# Designing a minibinder against holo-[acyl-carrier-protein] synthase

A lone tryptophan stands out in this binding site, among nonpolar side chains and many lysines and arginines. The target is holo-[acyl-carrier-protein] synthase from Chlamydiota, and the binder is a 79-residue design with two helices. All structures and outcomes described here are computed predictions, with no experimental check.

Target sequence: MEIIHIGTDIIEIQRIRKAIEKHGKHILNRLFTIKEQEYCLKKAHPFASFAARFAGKEAVAKALGTGIGKIVKWKDIEILKTSSQPEVFLAPHIPASTGINKVILSISHSQNYATATAIALA

Starting binder: NELKEAIADNIARILVLLVILEMNIDDLVKAIKDKKKAKEIIMKIIDALQKLKDAFKMLAQLIKELKEEEAKNGGGGNQ

The predicted pose of the binder on its target:
């Protein structure tokens, strides 16, 4: 596999918290899958987990070369922790449209910030 | 309809960016006497404005494509 693109994003956790508090379930259901919401809400710091996934999806969309738009939608990217690192699951139409079927993701956060780096592999 | 879902997804992105902008403006008002803090916040505001500009461009393109799709399918477009 060869590296096609890289994407990165950084976000303040408090900004994501306020957006979720202001817009409620409308924003949660638009940005995150049910599995992602269930996972994040079980964490000691749910908003850090939500912010990390928001930054993660922004980074993934950049690495795919599309951004969030016609081809790649928020819930077409699902970020779940199935092992020691988060794993990216892409909706089936994305490999067909982009030629990219694997994205690796690294997420880190401090008390105030979440950052994500995504590498698209073909 | 995939175009309508993409429009809704971009509206959601804009709503998040507007909250980010609002909070950074509030922070700038609180930090007006601290030049270093104010400069940092101004850079965050500029970044948010650029992201909003890009999001509005994407939204406009998606709306244009939806109108074109509806016209081709004999939808109720007034064009």
């Amino acid at each position: 596999m060869e590296i096609i693109h890289i994407g990165t994003d950084i976000i303040e956790i408090q900004r994501i918290r306020k957006a979720i508090e202001k817009h409620g379930k409308h924003i949660l259901n638009r940005l995150f899958t049910i599995k992602e919401q269930e996972y994040c809400l079980k964490k000691a710091h749910p908003f850090a987990s939500f912010a990390a996934r928001f930054a993660g999806k922004e980074a993934v969309a950049k690495a795919l070369g599309t951004g969030i738009g016609k081809i790649v939608k928020w819930k077409d990217i699902e970020i779940l922790k199935t092992s020691s690192q988060p794993e990216v699951f892409l909706a089936p139409h994305i490999p067909a449209s982009t030629g990219i079927n694997k994205v690796i993701l690294s997420i880190s956060h401090s008390q105030n910030y979440a950052t994500a780096t995504a590498i698209a592999l073909a | 309809n995939e175009l309508k879902e993409a429009i809704a997804d971009n509206i959601a992105r804009i709503l998040v960016l507007l909250v980010i902008l609002e909070m950074n403006i509030d922070d700038l008002v609180k930090a007006i006497k601290d030049k270093k803090k104010a400069k940092e916040i101004i850079m965050k505001i500029i970044d948010a404005l650029q992201k909003l500009k890009d999001a509005f461009k994407m939204l406009a393109q998606l709306i244009k494509e939806l109108k074109e799709e509806e016209a081709k399918n004999g939808g109720g477009g007034n064009q």

The binder's helix 1 makes most of the contacts, running from target K73 and W74 at its beginning to target R15 at its end. Helix 2 reaches target E12, Y113 and K70. Every substitution is in the binder, and each mutant is built from and compared with the running best.

## The face of helix 1

Q: Binder I20, late in helix 1, rests against target I11 and R15, while K4 has no lasting contact. What do K4L and I20W do together?

A: Predicted affinity decreases. W20 lies against target E12 and R15 and hydrogen-bonds to E12, but binder N24 and D27 lose their bonds to R15, and K44 its salt bridge to E12. These polar losses may explain the result, though neither substitution is tested alone.

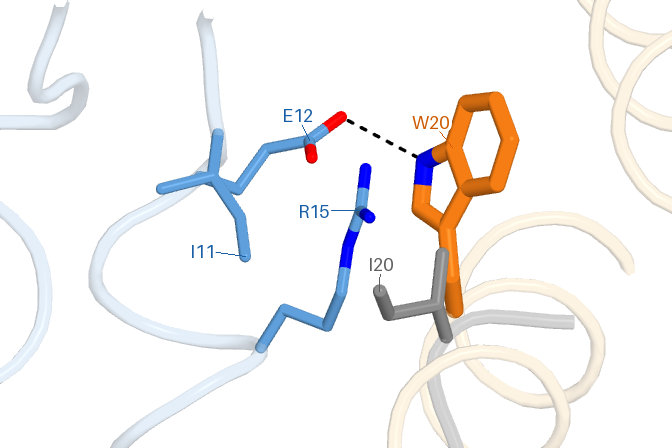
I20W beside target I11, E12 and R15, with the old side chain gray, the new one orange and target residues blue. Only one of the repeated predictions is pictured each time, with dashes for its possible hydrogen bonds; only those that persist from model to model count as bonds in the text.

Q: Binder E2 grazes target K73, and A12 sits against target R30. What if E2P and A12V accompany I20W?

A: The combination is predicted to be severely damaging, and the binder cannot be placed reliably. No contacts are available to single out a cause.

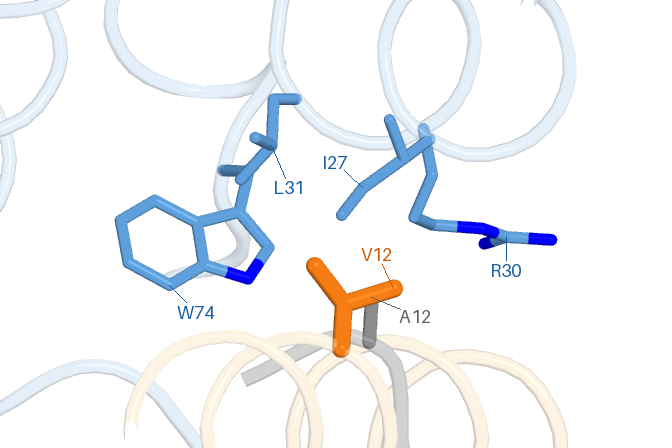
A12V with target I27, R30, L31 and W74.

Q: Binder V16, midway along helix 1, touches target A19 and F54, while A60 in helix 2 has no stable partner. How do V16M, I20W and A60G fare?

A: Predicted affinity increases, and this mutant becomes the running best. M16 keeps valine's partners and adds target I27 and L31. W20 now meets target I11, R15 and F54 and hydrogen-bonds to the R15 backbone. The larger side chains plausibly fill this nonpolar patch together, although credit cannot be divided among the three substitutions.

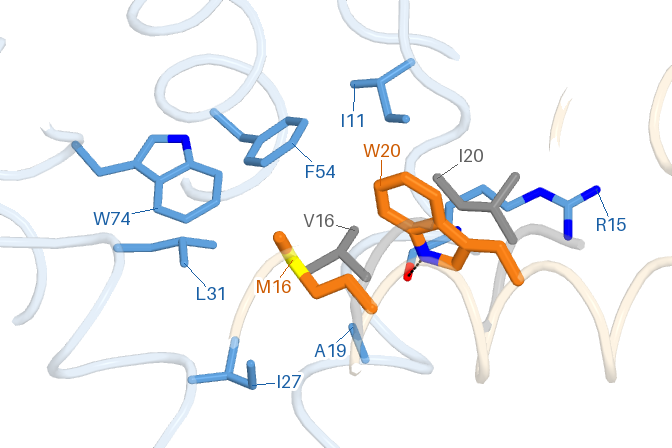
V16M and I20W with target I11, R15, A19, I27, L31 and F54.

Q: What does A12V do alone, enlarging the methyl group that touches target R30?

A: By the model, the mutant is far less likely to bind. V12 adds contacts with target I27 and L31, but binder M16 loses L31, and V19 loses target K18 and K22. A branched side chain probably crowds this spot and shifts the helix.

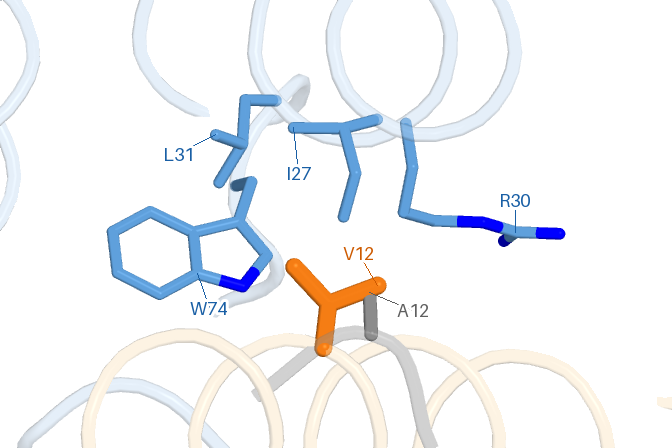
A12V among target I27, R30, L31 and W74.

Q: Binder E5 forms a salt bridge with target R30 and touches K73, A12 also meets R30, and L62 in helix 2 leans on target K70. What follows from E5S, A12Y and L62I?

A: Predicted affinity decreases sharply, with no dependable binding arrangement. Tyrosine may be too bulky for position 12, and serine cannot supply glutamate's charge.

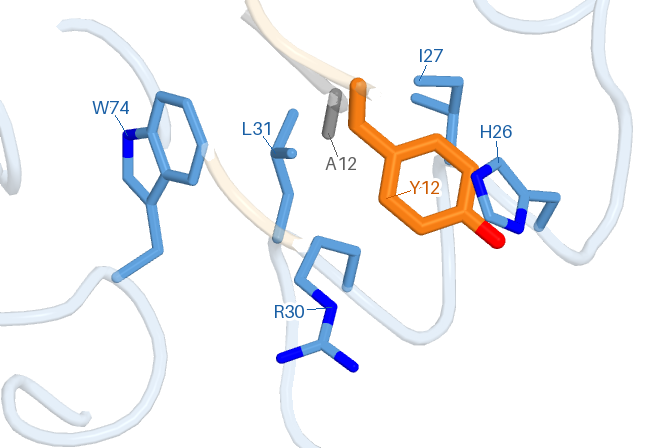
A12Y laid onto the earlier design's pose, with target H26, I27, R30, L31 and W74.

## Charged contacts and their neighbours on helix 1

Q: Binder R13 forms a salt bridge with target E58 and lies against W74. What is the effect of R13H?

A: It is predicted to be highly damaging. H13 keeps no lasting target contact, probably because histidine is too short, and too seldom charged, to replace arginine.

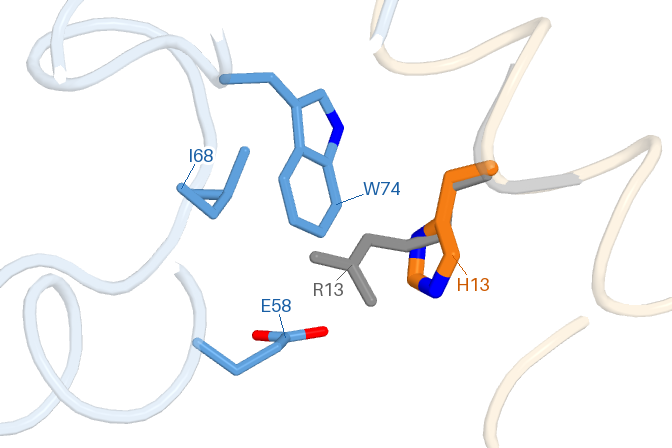
R13H with target E58, I68 and W74.

Q: Binder L15 touches target H23, M16 occupies the nonpolar patch, and M23 covers target Q14, R15 and K18. What happens with L15E, M16I and M23Q?

A: Modelled affinity falls steeply. E15 keeps H23 and gains a hydrogen bond to target H26, but I16 loses I27, Q23 retains only K18, and binder W20 leaves I11 and F54. The lost packing seems to outweigh the new polar contacts.

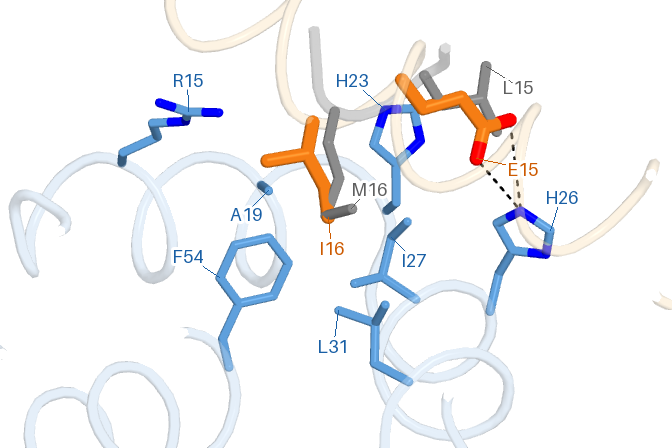
M16I and L15E with target A19, H23, H26, I27, L31 and F54.

Q: Binder N24 hydrogen-bonds to target R15. How does the acidic substitution N24E compare?

A: The mutant is less likely to bind, by the model. E24 forms a salt bridge with R15 but also sits near target E12, where repulsion may cancel the benefit.

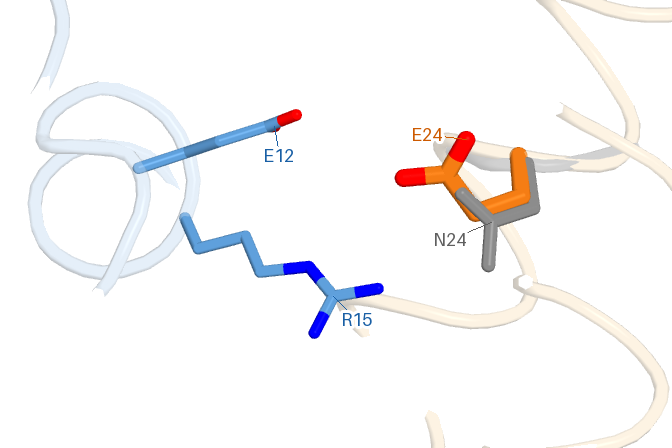
N24E with target E12 and R15.

Q: Binder A12 meets target R30, and R13 engages target E58 and W74. What comes of A12L with R13L?

A: The pair is predicted to be very damaging, and no trustworthy complex emerges. Leucine cannot pair with E58 and may overfill position 12, in line with the earlier single substitutions.

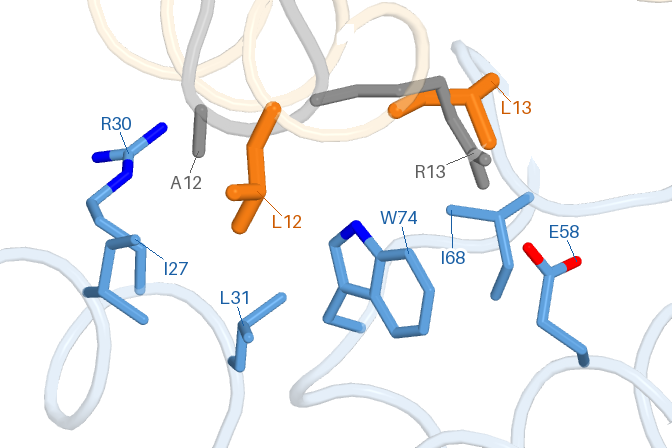
R13L and A12L with target I27, R30, L31, E58 and W74.

Q: Binder E5 pairs with target R30, V19 touches target K18, A19 and K22, and M23 lies over target Q14, R15 and K18. What about E5D, V19Y and M23P?

A: Binding becomes much less likely in the model, which finds no convincing placement. Proline may disrupt helix 1, but the other substitutions could also contribute.

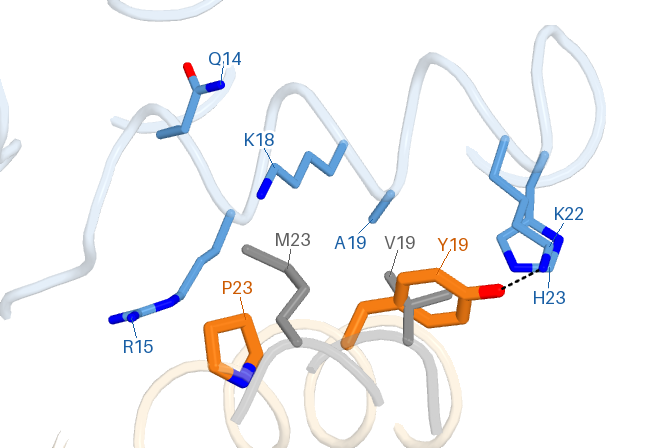
V19Y and M23P with target Q14, R15, K18, A19 and K22.

Q: R13F puts an aromatic ring where the binder's arginine meets target E58 and W74. What is the result?

A: Predicted affinity drops greatly, and the binder's position becomes uncertain. A ring might seem to suit tryptophan, but phenylalanine cannot form the salt bridge that appears to matter here.

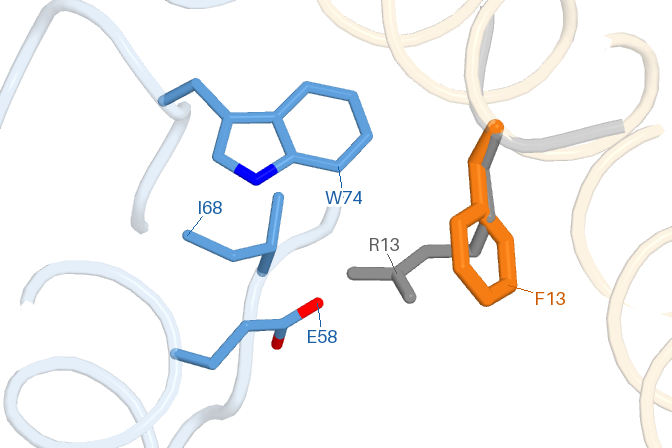
R13F laid onto the earlier design's pose, with target E58, I68 and W74.

## Helix 2

Q: Binder A48 has no persistent contact with the target. What does A48V change?

A: It is predicted to be advantageous and joins the running best. V48 only brushes target R15, and binder K44 no longer sits near that like charge. Reduced repulsion might help, but these small shifts are an uncertain explanation.

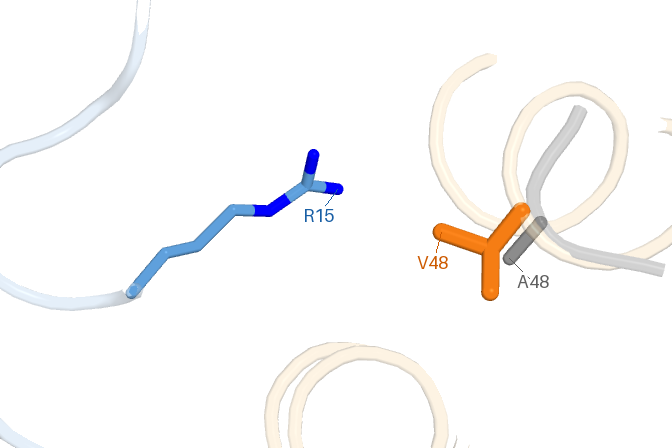
A48V with target R15.

Q: Binder I46 has no regular target partner, while E65 forms a salt bridge with target K70. How do I46K and E65D fare?

A: Predicted affinity increases, and both substitutions are carried forward. D65 keeps the salt bridge with a shorter side chain, and K46 gains no partner, so the contacts do not explain the gain.

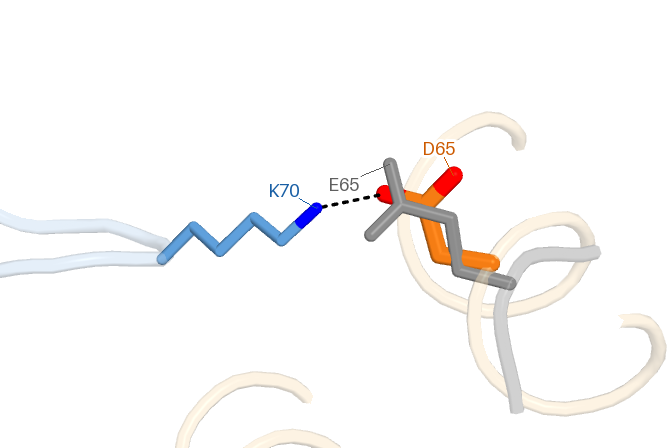
E65D with target K70.

## Around target H23, R30 and W74

Q: Back on helix 1, binder L15 rests on target H23. What does the more flexible side chain of L15M do?

A: It is predicted to be tolerated, and the running best stays as it is. M15 touches target H26 as well as H23, and binder A8 settles against target R30, apparently adding little.

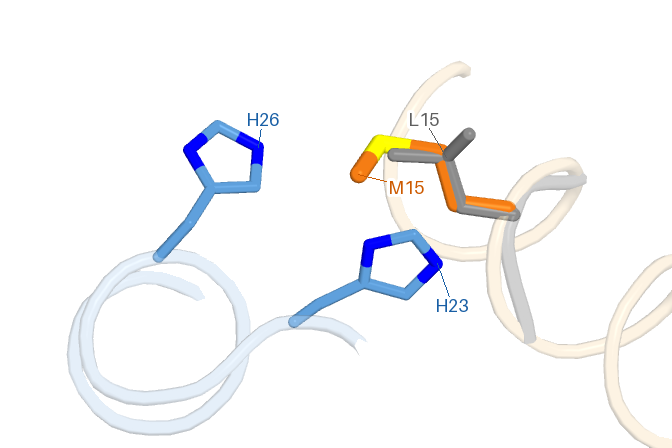
L15M with target H23 and H26.

Q: Binder A8 skims target R30, and N78, near the binder's C-terminus, has no lasting contact. What follows from A8K and N78D?

A: Predicted affinity is about the same, and neither is kept. K8 lies against R30, while D78 finds no partner. Any packing gain may be offset by the like charges of lysine and arginine.

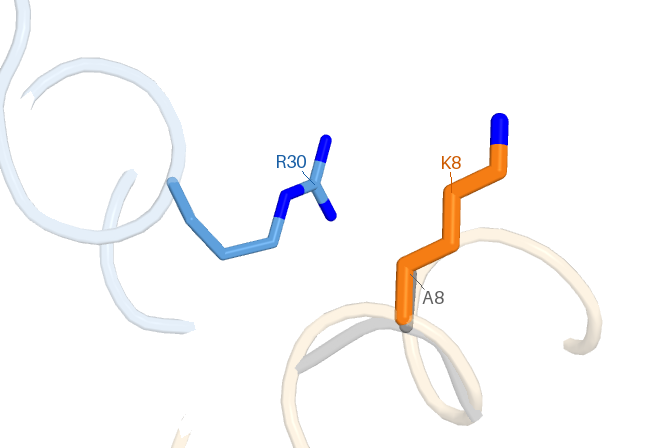
A8K with target R30.

Q: In the running best, binder E2 forms a salt bridge with target K73, L15 touches target H23, and E70 in helix 2 has no stable contact. What do E2P, L15M and E70V do?

A: By the model, binding is about equally likely, so the running best stands. P2 only grazes K73, M15 again adds H26, and V70 has no partner. The E2 salt bridge appears dispensable in this combination.

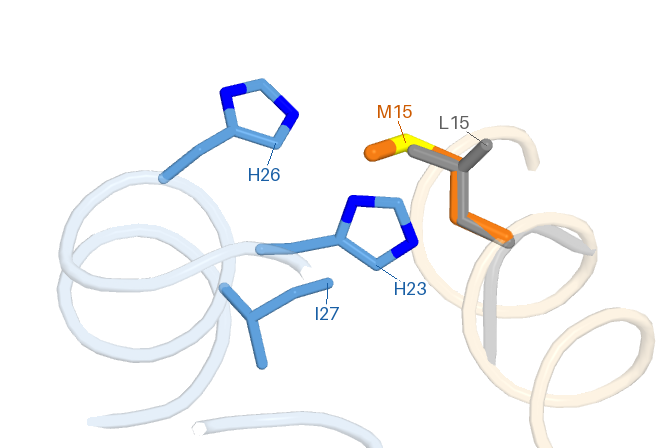
L15M with target H23, H26 and I27.

Q: Binder A12 contacts target R30, while on helix 2, K44 pairs with target E12 and V48 brushes target R15. What happens with A12Y, K44Q and V48F?

A: The set is predicted to be strongly damaging, with no reliable binding geometry. Bulk at position 12 is again a suspect, although the lost lysine charge or the larger F48 may also count.

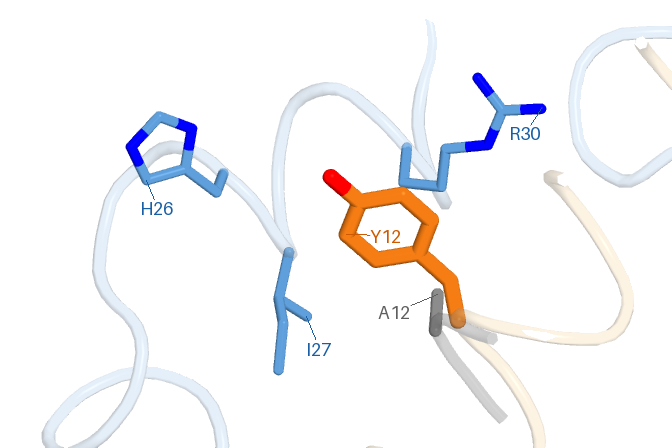
A12Y with target H26, I27 and R30.

Q: Binder A8 lightly touches target R30, and R13 holds target E58 and W74. How does A8S with R13H fare?

A: Predicted affinity decreases sharply, and the binder has no well-defined placement. R13H was very damaging alone in the model, so it is the likelier cause.

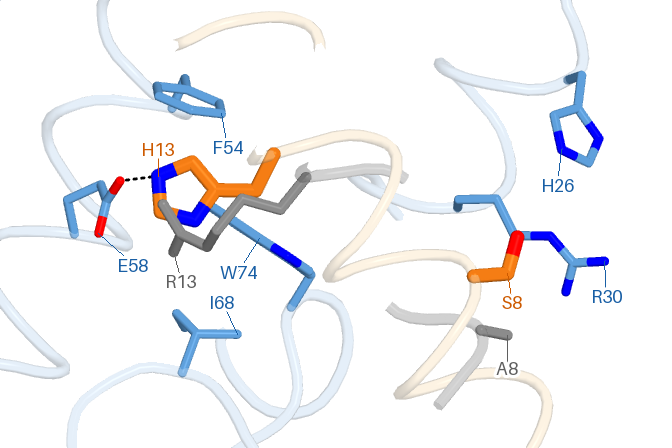
R13H and A8S with target R30, E58, I68 and W74.

## The whole interface

The best design carries V16M, I20W, I46K, A48V, A60G and E65D. By the model, it is far more likely to bind than the starting binder, and its interface is predicted with confidence.

Final binder: NELKEAIADNIARILMLLVWLEMNIDDLVKAIKDKKKAKEIIMKIKDVLQKLKDAFKMLGQLIKDLKEEEAKNGGGGNQ

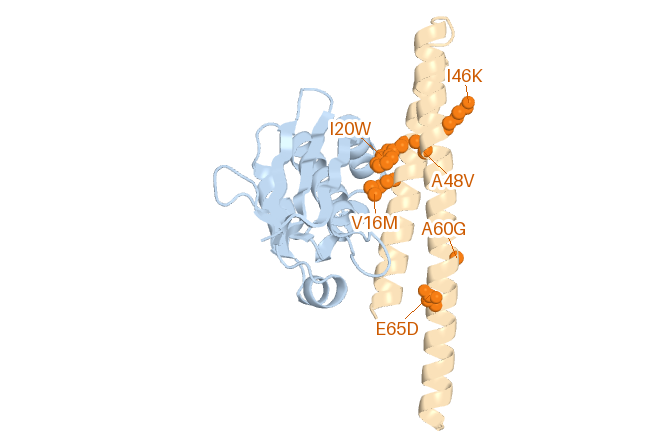
The final complex, with the target pale blue, the binder pale orange and side chains that differ from the start as orange spheres.

The predictions favor a helix 1 with arginine at position 13, pairing with target E58 beside W74, and a small alanine at 12. They favor methionine at 16 together with tryptophan at 20, covering target I11, A19, I27, L31 and F54, and neutral asparagine over glutamate at 24.

Around this core, the best design keeps acidic E5 and D9 against target R30, and nonpolar V19 and M23 against target K18. On helix 2, K44 pairs with target E12 and D65 with target K70. None of these supporting positions is tested alone, whereas valine at 48 is favored by itself. Binder positions 2, 8 and 15 allow some variation.

The predictions argue against enlarging position 12, replacing R13, placing an acid near target E12, or trading nonpolar packing along helix 1 for polar contacts.